Mutating a minibinder against a bacterial peroxiredoxin family protein

The target is a peroxiredoxin family protein from bacteria.

Target sequence: MSSATLQALQHPVQPGICFDTEATMLQTEEAPTAGPDGGPDAGQADPSEAPPIRRLAIVVRDDAFDRLLTPLTFAWEMGRKGVEVDILFVLWSVRLLTHEGVLECRMDPRYAHREDWLKQRLQRDGDPLDIHAFFKLLASTGHVRLHGCRLAAMTFDVAEDDLLPESAGIMDPGVFLQTIAARADHCQYF

Starting binder sequence: SHFQEKFRGIMNMIFFLLFMFLPDEEFEKYRELFLQSEDPKKEFEEFRKNIDMSGFSPEQREAFEEDYDTIMKPLDEFEEELNQ

This is the structural model for those sequences.
């Protein structure tokens, strides 16, 4: 997905939404390498020498097709480079991991009138045209895992048997907290 | 560094809890407070006192309390290490 398409999806005048994909990428390149543990890593002052991200955590709440493209594209770009990516689907988004729910995914109503424009751009660029195709692409990396939140699964009556084969299953949020979020080099929320 | 990595892990856990249990506007406000706080343990204790749990299901309340306690332990340890 091109930078221009990602920028168009960010909604630059959206109150209450902090969309920091560009800040995340810049933050990765500018991550401090100096620390109190005495490593001799401060002498170069070259952002290209910063340690690469090895573990990325993403938490997704939004279930609109267009808004999902940013977190899924970021997961693809990192996963195809060998970064371990774990995505937790919470609240309404948990149904996206089900055979039925993934087919129900629609554009944000505010931008539904631009769906044809978006789908034409995705098709032009060879990008997935639906969320299930995107999940298959993510799974093909071998580095991206798609978890359903247990609380959300209880709320929305999602059983393990409902889950797409691309899913990693249902995960307790406390397990995600302790084993994934706590250990991630970066965490993003959508 | 050991301290930077530990602090990052703690902040990741705090932001996860905020995101899971707060409306969007409250999440952004508290995220900013924690990013600028010089005393994250005190800020986290104040958050616990002020959170409105009246709409939580029993499962949500249990998950919140478990996650809060899980975060407080390393946060206590981190504060003690800084003051030595």
């Amino acid at each position: 997905m091109s930078s221009a398409t990602l920028q168009a999806l960010q909604h630059p005048v959206q109150p209450g939404i902090c969309f920091d994909t560009e800040a995340t990428m810049l933050q990765t390149e500018e991550a401090p390498t100096a620390g109190p543990d005495g490593g001799p890593d401060a002498g170069q002052a070259d952002p290209s020498e910063a340690p690469p991200i090895r573990r990325l955590a993403i938490v997704v709440r939004d279930d609109a097709f267009d808004r999902l493209l940013t977190p899924l594209t970021f997961a693809w770009e990192m996963g195809r480079k060998g970064v371990e990516v774990d995505i937790l689907f919470v609240l309404w988004s948990v149904r996206l991991l089900t055979h039925e729910g993934v087919l129900e995914c629609r554009m944000d109503p505010r931008y539904a009138h631009r769906e044809d424009w978006l789908k034409q751009r995705l098709q032009r660029d060879g990008d997935p045209l639906d969320i299930h195709a995107f999940f298959k692409l993510l799974a093909s990396t071998g580095h991206v895992r798609l978890h359903g939140c247990r609380l959300a699964a209880m709320t929305f009556d999602v059983a393990e048997d409902d889950l797409l084969p691309e899913s990693a299953g249902i995960m307790d949020p406390g397990v995600f907290l302790q084993t994934i979020a706590a250990r991630a080099d970066h965490c993003q929320y959508f | 560094s050991h301290f930077q990595e530990k602090f990052r892990g703690i902040m990741n856990m705090i932001f996860f809890l905020l995101f899971m249990f707060l409306p969007d506007e409250e999440f952004e406000k508290y995220r900013e407070l924690f990013l600028q706080s010089e005393d994250p343990k005190k800020e986290f204790e104040e958050f616990r006192k002020n959170i409105d749990m009246s709409g939580f299901s029993p499962e949500q309340r249990e998950a919140f309390e478990e996650d809060y306690d899980t975060i407080m332990k390393p946060l206590d340890e981190f504060e003690e290490e800084l003051n030595q």

All structures here are computed, and every effect on binding is a prediction drawn from them, not a measurement.

1. The first variant changes the binder's F to Y at position 19 and E to Q at position 59. F19, in helix 1, packs against target V59, R61 and Y189, while E59, in helix 4, rests on target M154. The pair is expected to reduce affinity, so the starting design remains the running best. Both new residues keep those contacts, and Y19 adds hydrogen bonds to R61 and the backbone of F190. Burying a hydroxyl or losing the charge at position 59 may outweigh the new bonds.

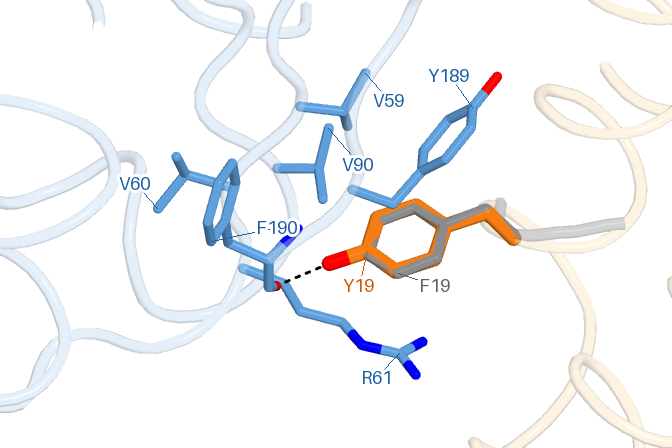
F to Y at position 19 near target V59, R61, Y189 and F190, with the old side chain gray, the new one orange and target residues blue. The close-ups each come from a single predicted structure, whose polar contacts are dashed; the text goes by what most predictions agree on, which may be fewer bonds.

2. Next comes F to K at position 16. This helix 1 ring sits among target V59, L88, P173, F176 and L177, and its backbone forms a hydrogen bond with Y189. A large reduction in affinity is expected, and the variant cannot be placed on the target with confidence. The likely cause is that lysine brings a charge into a hydrophobic pocket while giving up the ring that filled it.

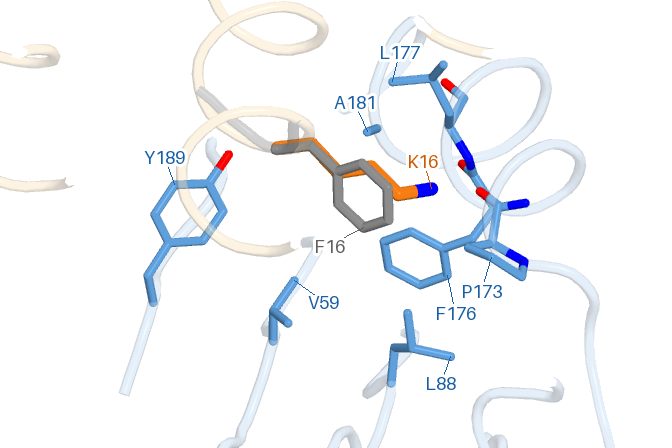
F to K at position 16, overlaid on the earlier pose, among target V59, L88, P173, F176 and L177.

3. This variant combines S to H at position 1 with F to L at position 19. S1 has no lasting contact with the target, whereas F19 lies against target V59, R61 and Y189. Affinity is expected to fall sharply, and no reliable binding arrangement emerges. Leucine is hydrophobic but lacks a broad, flat face, which makes position 19 the more plausible cause, though neither mutation is tested alone.

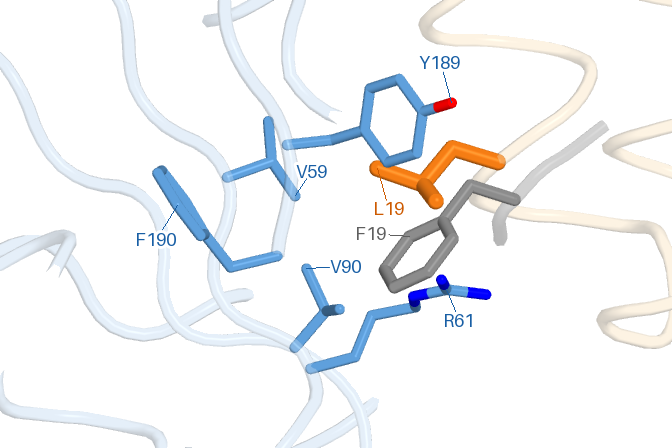
F to L at position 19 beside target V59, R61 and Y189.

4. Two helix 1 residues change together: R to Y at position 8 and F to G at position 19. R8 forms a salt bridge with target D185, and F19 covers target V59, R61 and Y189. The combination is expected to reduce affinity greatly, and its placement is uncertain. Tyrosine cannot supply the charge, while glycine removes the packing side chain and tends to destabilize helices. Either loss could be responsible.

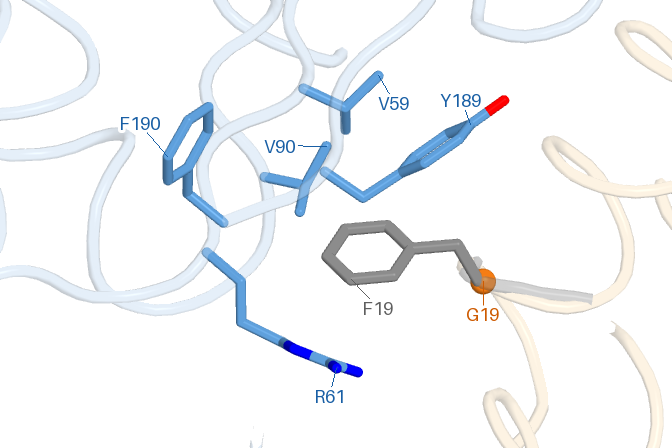
F to G at position 19, overlaid on the earlier pose, near target V59, R61 and Y189.

5. Here the mutations are F to Y at position 15 and F to Y at position 16. F15 leans on target Y189, and F16 occupies the pocket lined by target V59, L88, P173, F176 and L177. Much weaker affinity is expected. Both tyrosines retain the packing, and Y16 also reaches A181 and hydrogen bonds to the backbone of P173. One possible explanation is that the pocket accommodates a hydroxyl poorly even when it finds a partner, although position 15 may contribute.

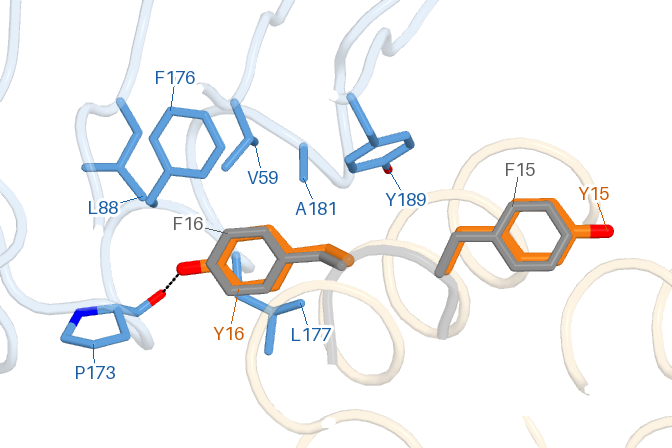
F to Y at positions 15 and 16, with target V59, L88, P173, F176, L177 and Y189.

6. The next variant has N to V at position 12 and E to A at position 59. N12, in helix 1, hydrogen bonds to the backbone of target A181 and A184, packs against C187 and bonds to Y189 through its own backbone. E59 touches target M154. These mutations are expected to reduce affinity severely, with no dependable model of the complex. Valine has no side-chain hydrogen-bonding groups, a plausible source of the loss, but trimming E59 could also matter.

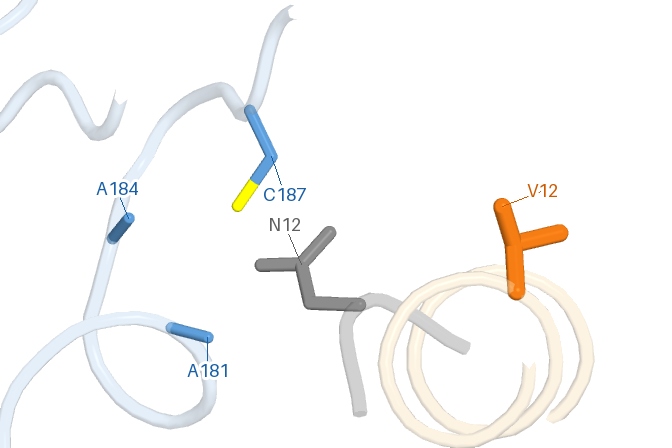
N to V at position 12, overlaid on the earlier pose, beside target A181, A184 and C187.

7. R to Y at position 8 is now tried alone, replacing the arginine that pairs with target D185. It is expected to reduce affinity by a wide margin. Y8 keeps no consistent contact with the target, which suggests that the salt bridge is an important anchor. This mutation could account for the outcome of variant 4, so that variant says little about glycine at position 19.

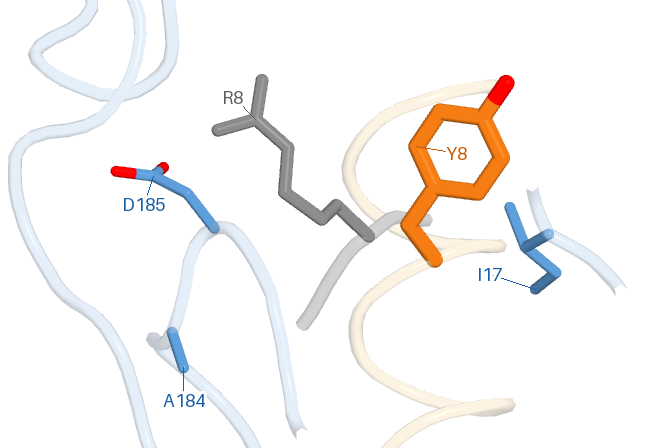
R to Y at position 8 near target A184 and D185.

8. Another single mutation, E to K at position 59, reverses the charge of the residue lying on target M154. Lower affinity is expected. K59 still packs against M154, so the contacts do not explain the decline. Since variants 1 and 6 also lose this glutamate, its negative charge may be useful, perhaps through longer-range attraction or an effect on the binder's own fold.

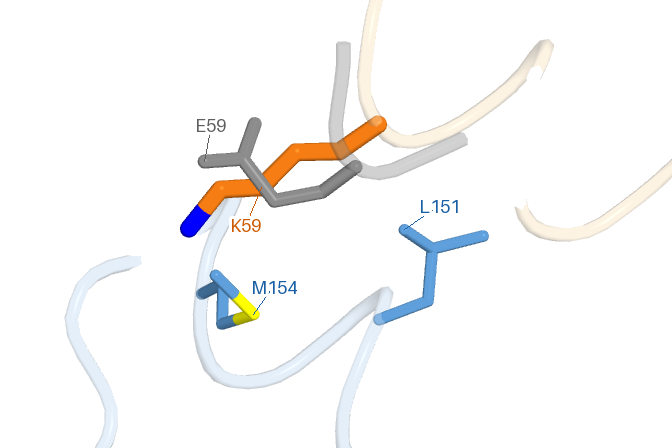
E to K at position 59 beside target L151 and M154.

9. This variant carries D to E at position 24 and E to T at position 43. D24, in helix 2, makes a salt bridge with target R61, while E43, in helix 3, has no regular target contact. The pair is expected to enhance affinity, and it becomes the running best, with both mutations carried forward. E24 only grazes R61, and T43 remains out of contact. These contacts offer no explanation for the gain, and neither mutation can be credited separately.

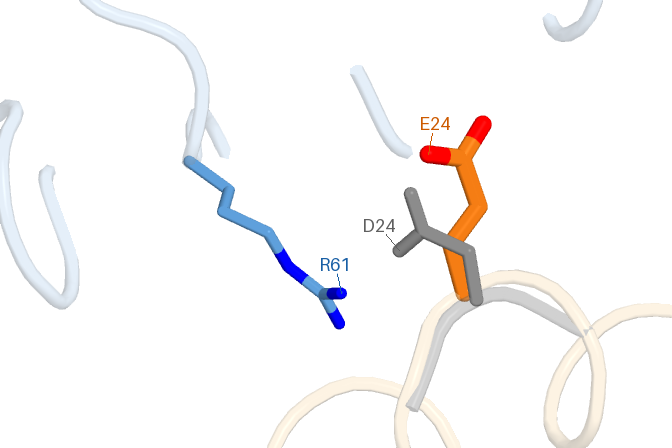
D to E at position 24 next to target R61.

10. The running best now receives L to F at position 22 and E to K at position 59. L22, in the loop after helix 1, hydrogen bonds to target R61 through its backbone, and E59 meets target M154. A steep drop in affinity is expected, although both contacts survive. K59 was already unfavorable in variant 8. The larger loss here may reflect the added bulk in the loop, but the underlying design has also changed.

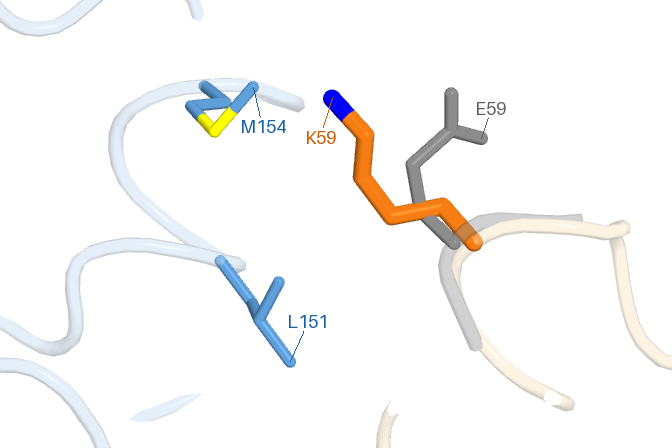
E to K at position 59 near target L151 and M154, with the old binder overlaid on the new pose.

11. The mutations here are F to E at position 27 and I to L at position 71. F27, in helix 2, packs against target Y189, and I71, in helix 4, against target L177. Together they are expected to reduce affinity drastically, leaving the binding geometry unresolved. Trading an aromatic ring for a carboxylate is the bigger chemical change and may disrupt packing around Y189, though the altered branching at position 71 cannot be excluded.

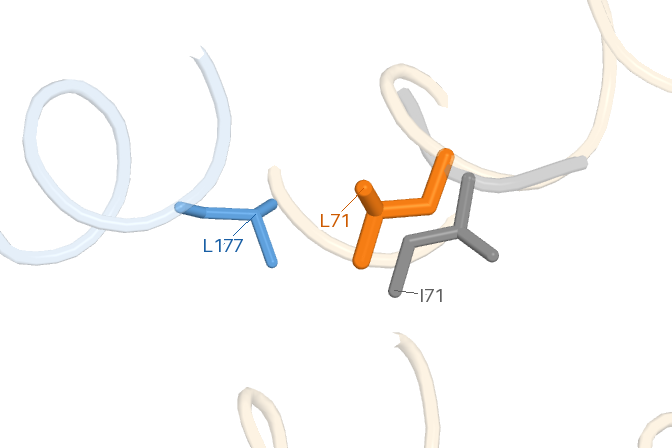
I to L at position 71, overlaid on the earlier pose, beside target L177.

12. F to S at position 15 replaces another ring that contacts target Y189. Affinity is expected to stay about the same, and the running best is kept. Serine still touches Y189 despite its small size. The ring at position 15 therefore seems dispensable, perhaps because binder F19 and F27 also pack on that tyrosine. This tolerance points toward position 16 as the likelier problem in variant 5.

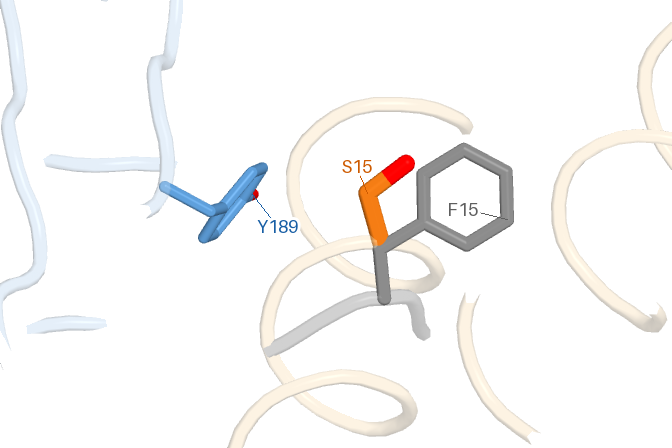
F to S at position 15 against target Y189.

13. This variant pairs E to N at position 28 with Q to V at position 60. E28, in helix 2, makes no persistent target contact, and Q60, in helix 4, just brushes target L151. The expected result is a major reduction in affinity, and the complex is not confidently modelled. Such sparse contacts cannot explain it. Asparagine and valine both favor helices less than the residues they replace, so the cost may lie in the binder's fold.

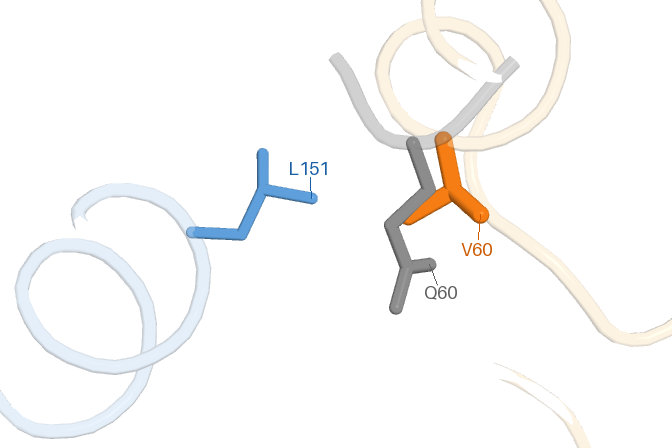
Q to V at position 60, overlaid on the earlier pose, near target L151.

14. M to L at position 20 alters a helix 1 residue that packs on target V90. No appreciable change in affinity is expected, and the mutation is not carried forward. The binder shifts on the target, L20 touches both V90 and P173, and binder F21 picks up target L151. This patch appears to accept either hydrophobic side chain, with the extra contacts bringing no net benefit.

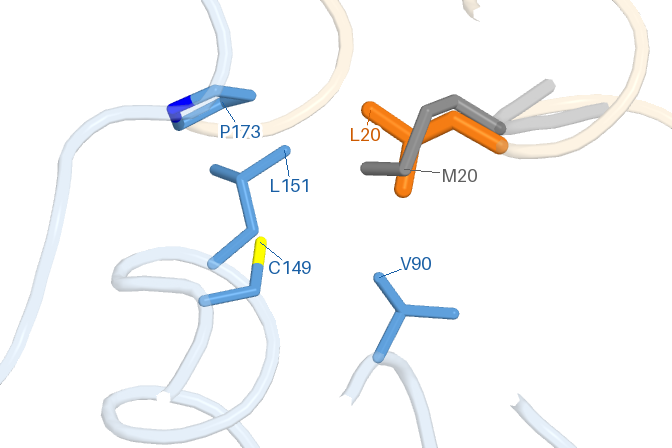
M to L at position 20 among target V90, C149, L151 and P173.

15. Next are F to K at position 15 and A to S at position 63. F15 contacts target Y189, and A63, in helix 4, contacts target L151. The variant is expected to reduce affinity. Both contacts persist in a shifted pose, and binder F16 now packs on Y189 too. Since serine is tolerated at position 15, losing the ring is an unlikely cause. The new positive charge, or a hydroxyl facing the hydrophobic L151, is more plausible.

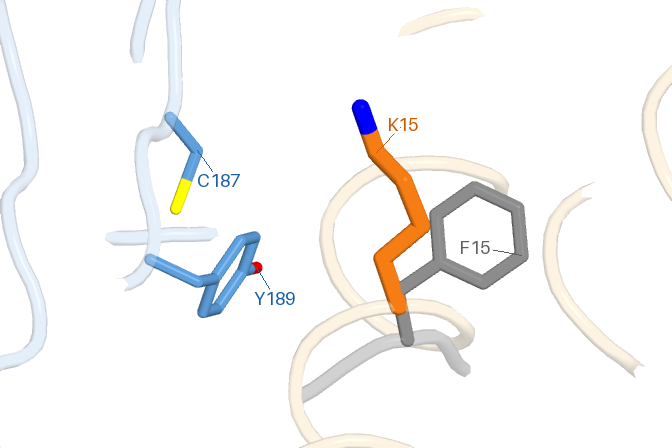
F to K at position 15 beside target C187 and Y189.

16. D to M at position 67 changes a helix 4 residue lying against target L177. This mutation is expected to enhance affinity, and it joins the running best. M67 keeps the L177 contact and extends to P173 and G174, while binder M20 also gains P173. Aspartate probably pays a price for shedding water beside this nonpolar surface, whereas the longer, flexible methionine can spread across it.

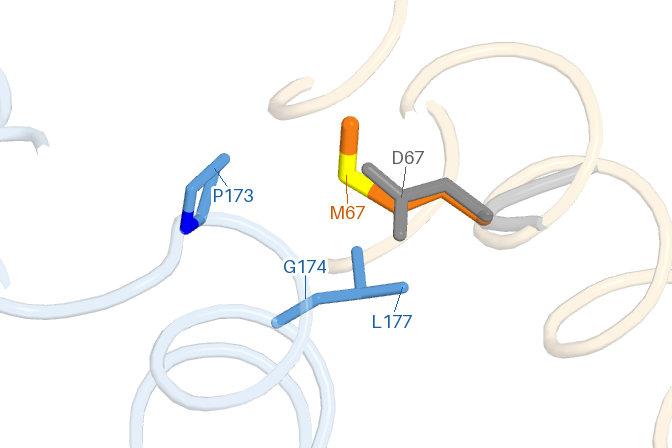
D to M at position 67 with target P173, G174 and L177.

17. N to L at position 12 replaces the asparagine that bonds to the backbone of target A181 and A184 and sits against C187. Affinity is expected to be far lower, and the variant has no trustworthy placement. Leucine is similar in size but cannot make those side-chain hydrogen bonds. With valine in variant 6 faring similarly, this isolated mutation suggests that the site needs a polar partner for the target backbone.

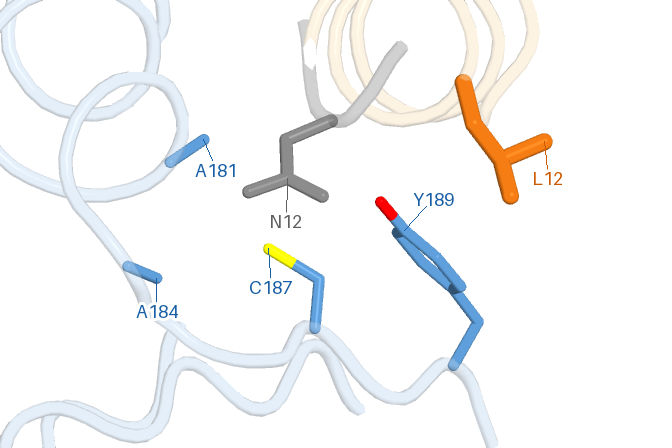
N to L at position 12, overlaid on the earlier pose, near target A181, A184, C187 and Y189.

18. This variant makes F to M at position 19 and L to A at position 22. In the running best, F19 packs against target V59, R61, Y189 and F190, and both binder residues hydrogen bond to R61 through their backbones. The pair is expected to reduce affinity and is not kept. M19 holds on to V59, R61 and Y189 but loses F190 and the hydrogen bond, while A22 loses steady contact. The original side chains may together position this stretch of backbone against R61.

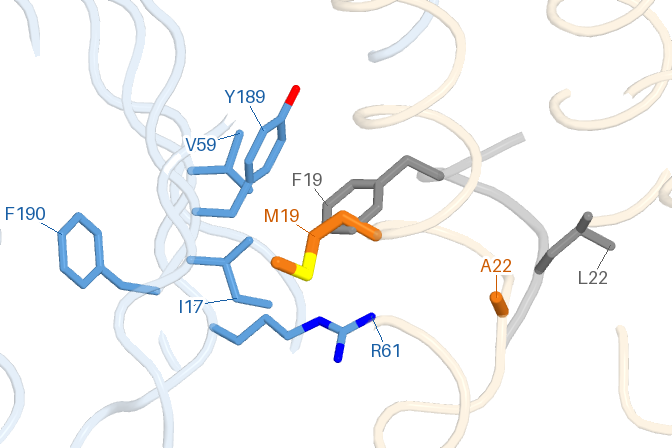
F to M at position 19 and L to A at position 22, with target V59, R61, Y189 and F190.

The best design overall is variant 16, which carries D to E at position 24, E to T at position 43 and D to M at position 67. Its interface is modelled with confidence, and it is expected to enhance affinity greatly over the starting design.

Final binder sequence: SHFQEKFRGIMNMIFFLLFMFLPEEEFEKYRELFLQSEDPKKTFEEFRKNIDMSGFSPEQREAFEEMYDTIMKPLDEFEEELNQ

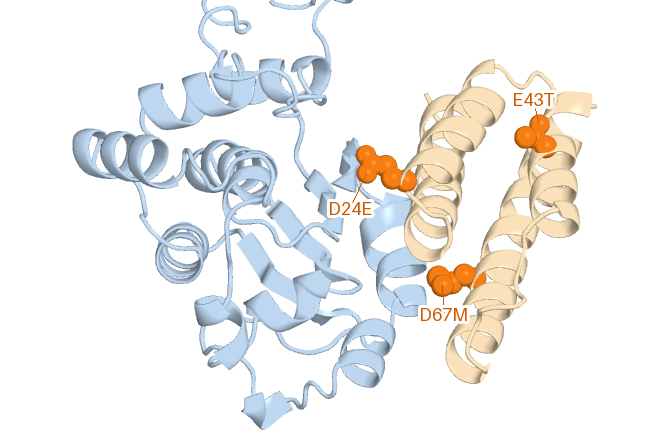
The whole final complex, with the target pale blue, the binder pale orange and the side chains that differ from the start as orange spheres.

For this target, the predictions favor a hydrophobic center flanked by specific polar anchors, mostly on binder helix 1. They favor phenylalanine at position 16, filling the pocket of target V59, L88, P173, F176 and L177. They also favor asparagine at position 12 for the backbone of target A181 and A184, and arginine at position 8 for target D185. F19 and F27 around target Y189, and L22 beside target R61, look worth keeping, although they were only changed alongside other residues.

On helix 4, the predictions favor methionine over aspartate at position 67, where it covers target P173, G174 and L177, and glutamate at position 59, next to target M154. Position 15 tolerates serine, and position 20 accepts methionine or leucine. E24 and T43 are favored as a pair, for reasons the contacts do not reveal.

The predictions argue against placing charge, and probably a hydroxyl, in the central pocket, against replacing the polar anchors with hydrophobic or aromatic residues, and against lysine at position 59. Additional contacts alone do not ensure better predicted affinity. The clearest gain comes from matching a nonpolar side chain to a nonpolar patch while leaving the anchors intact.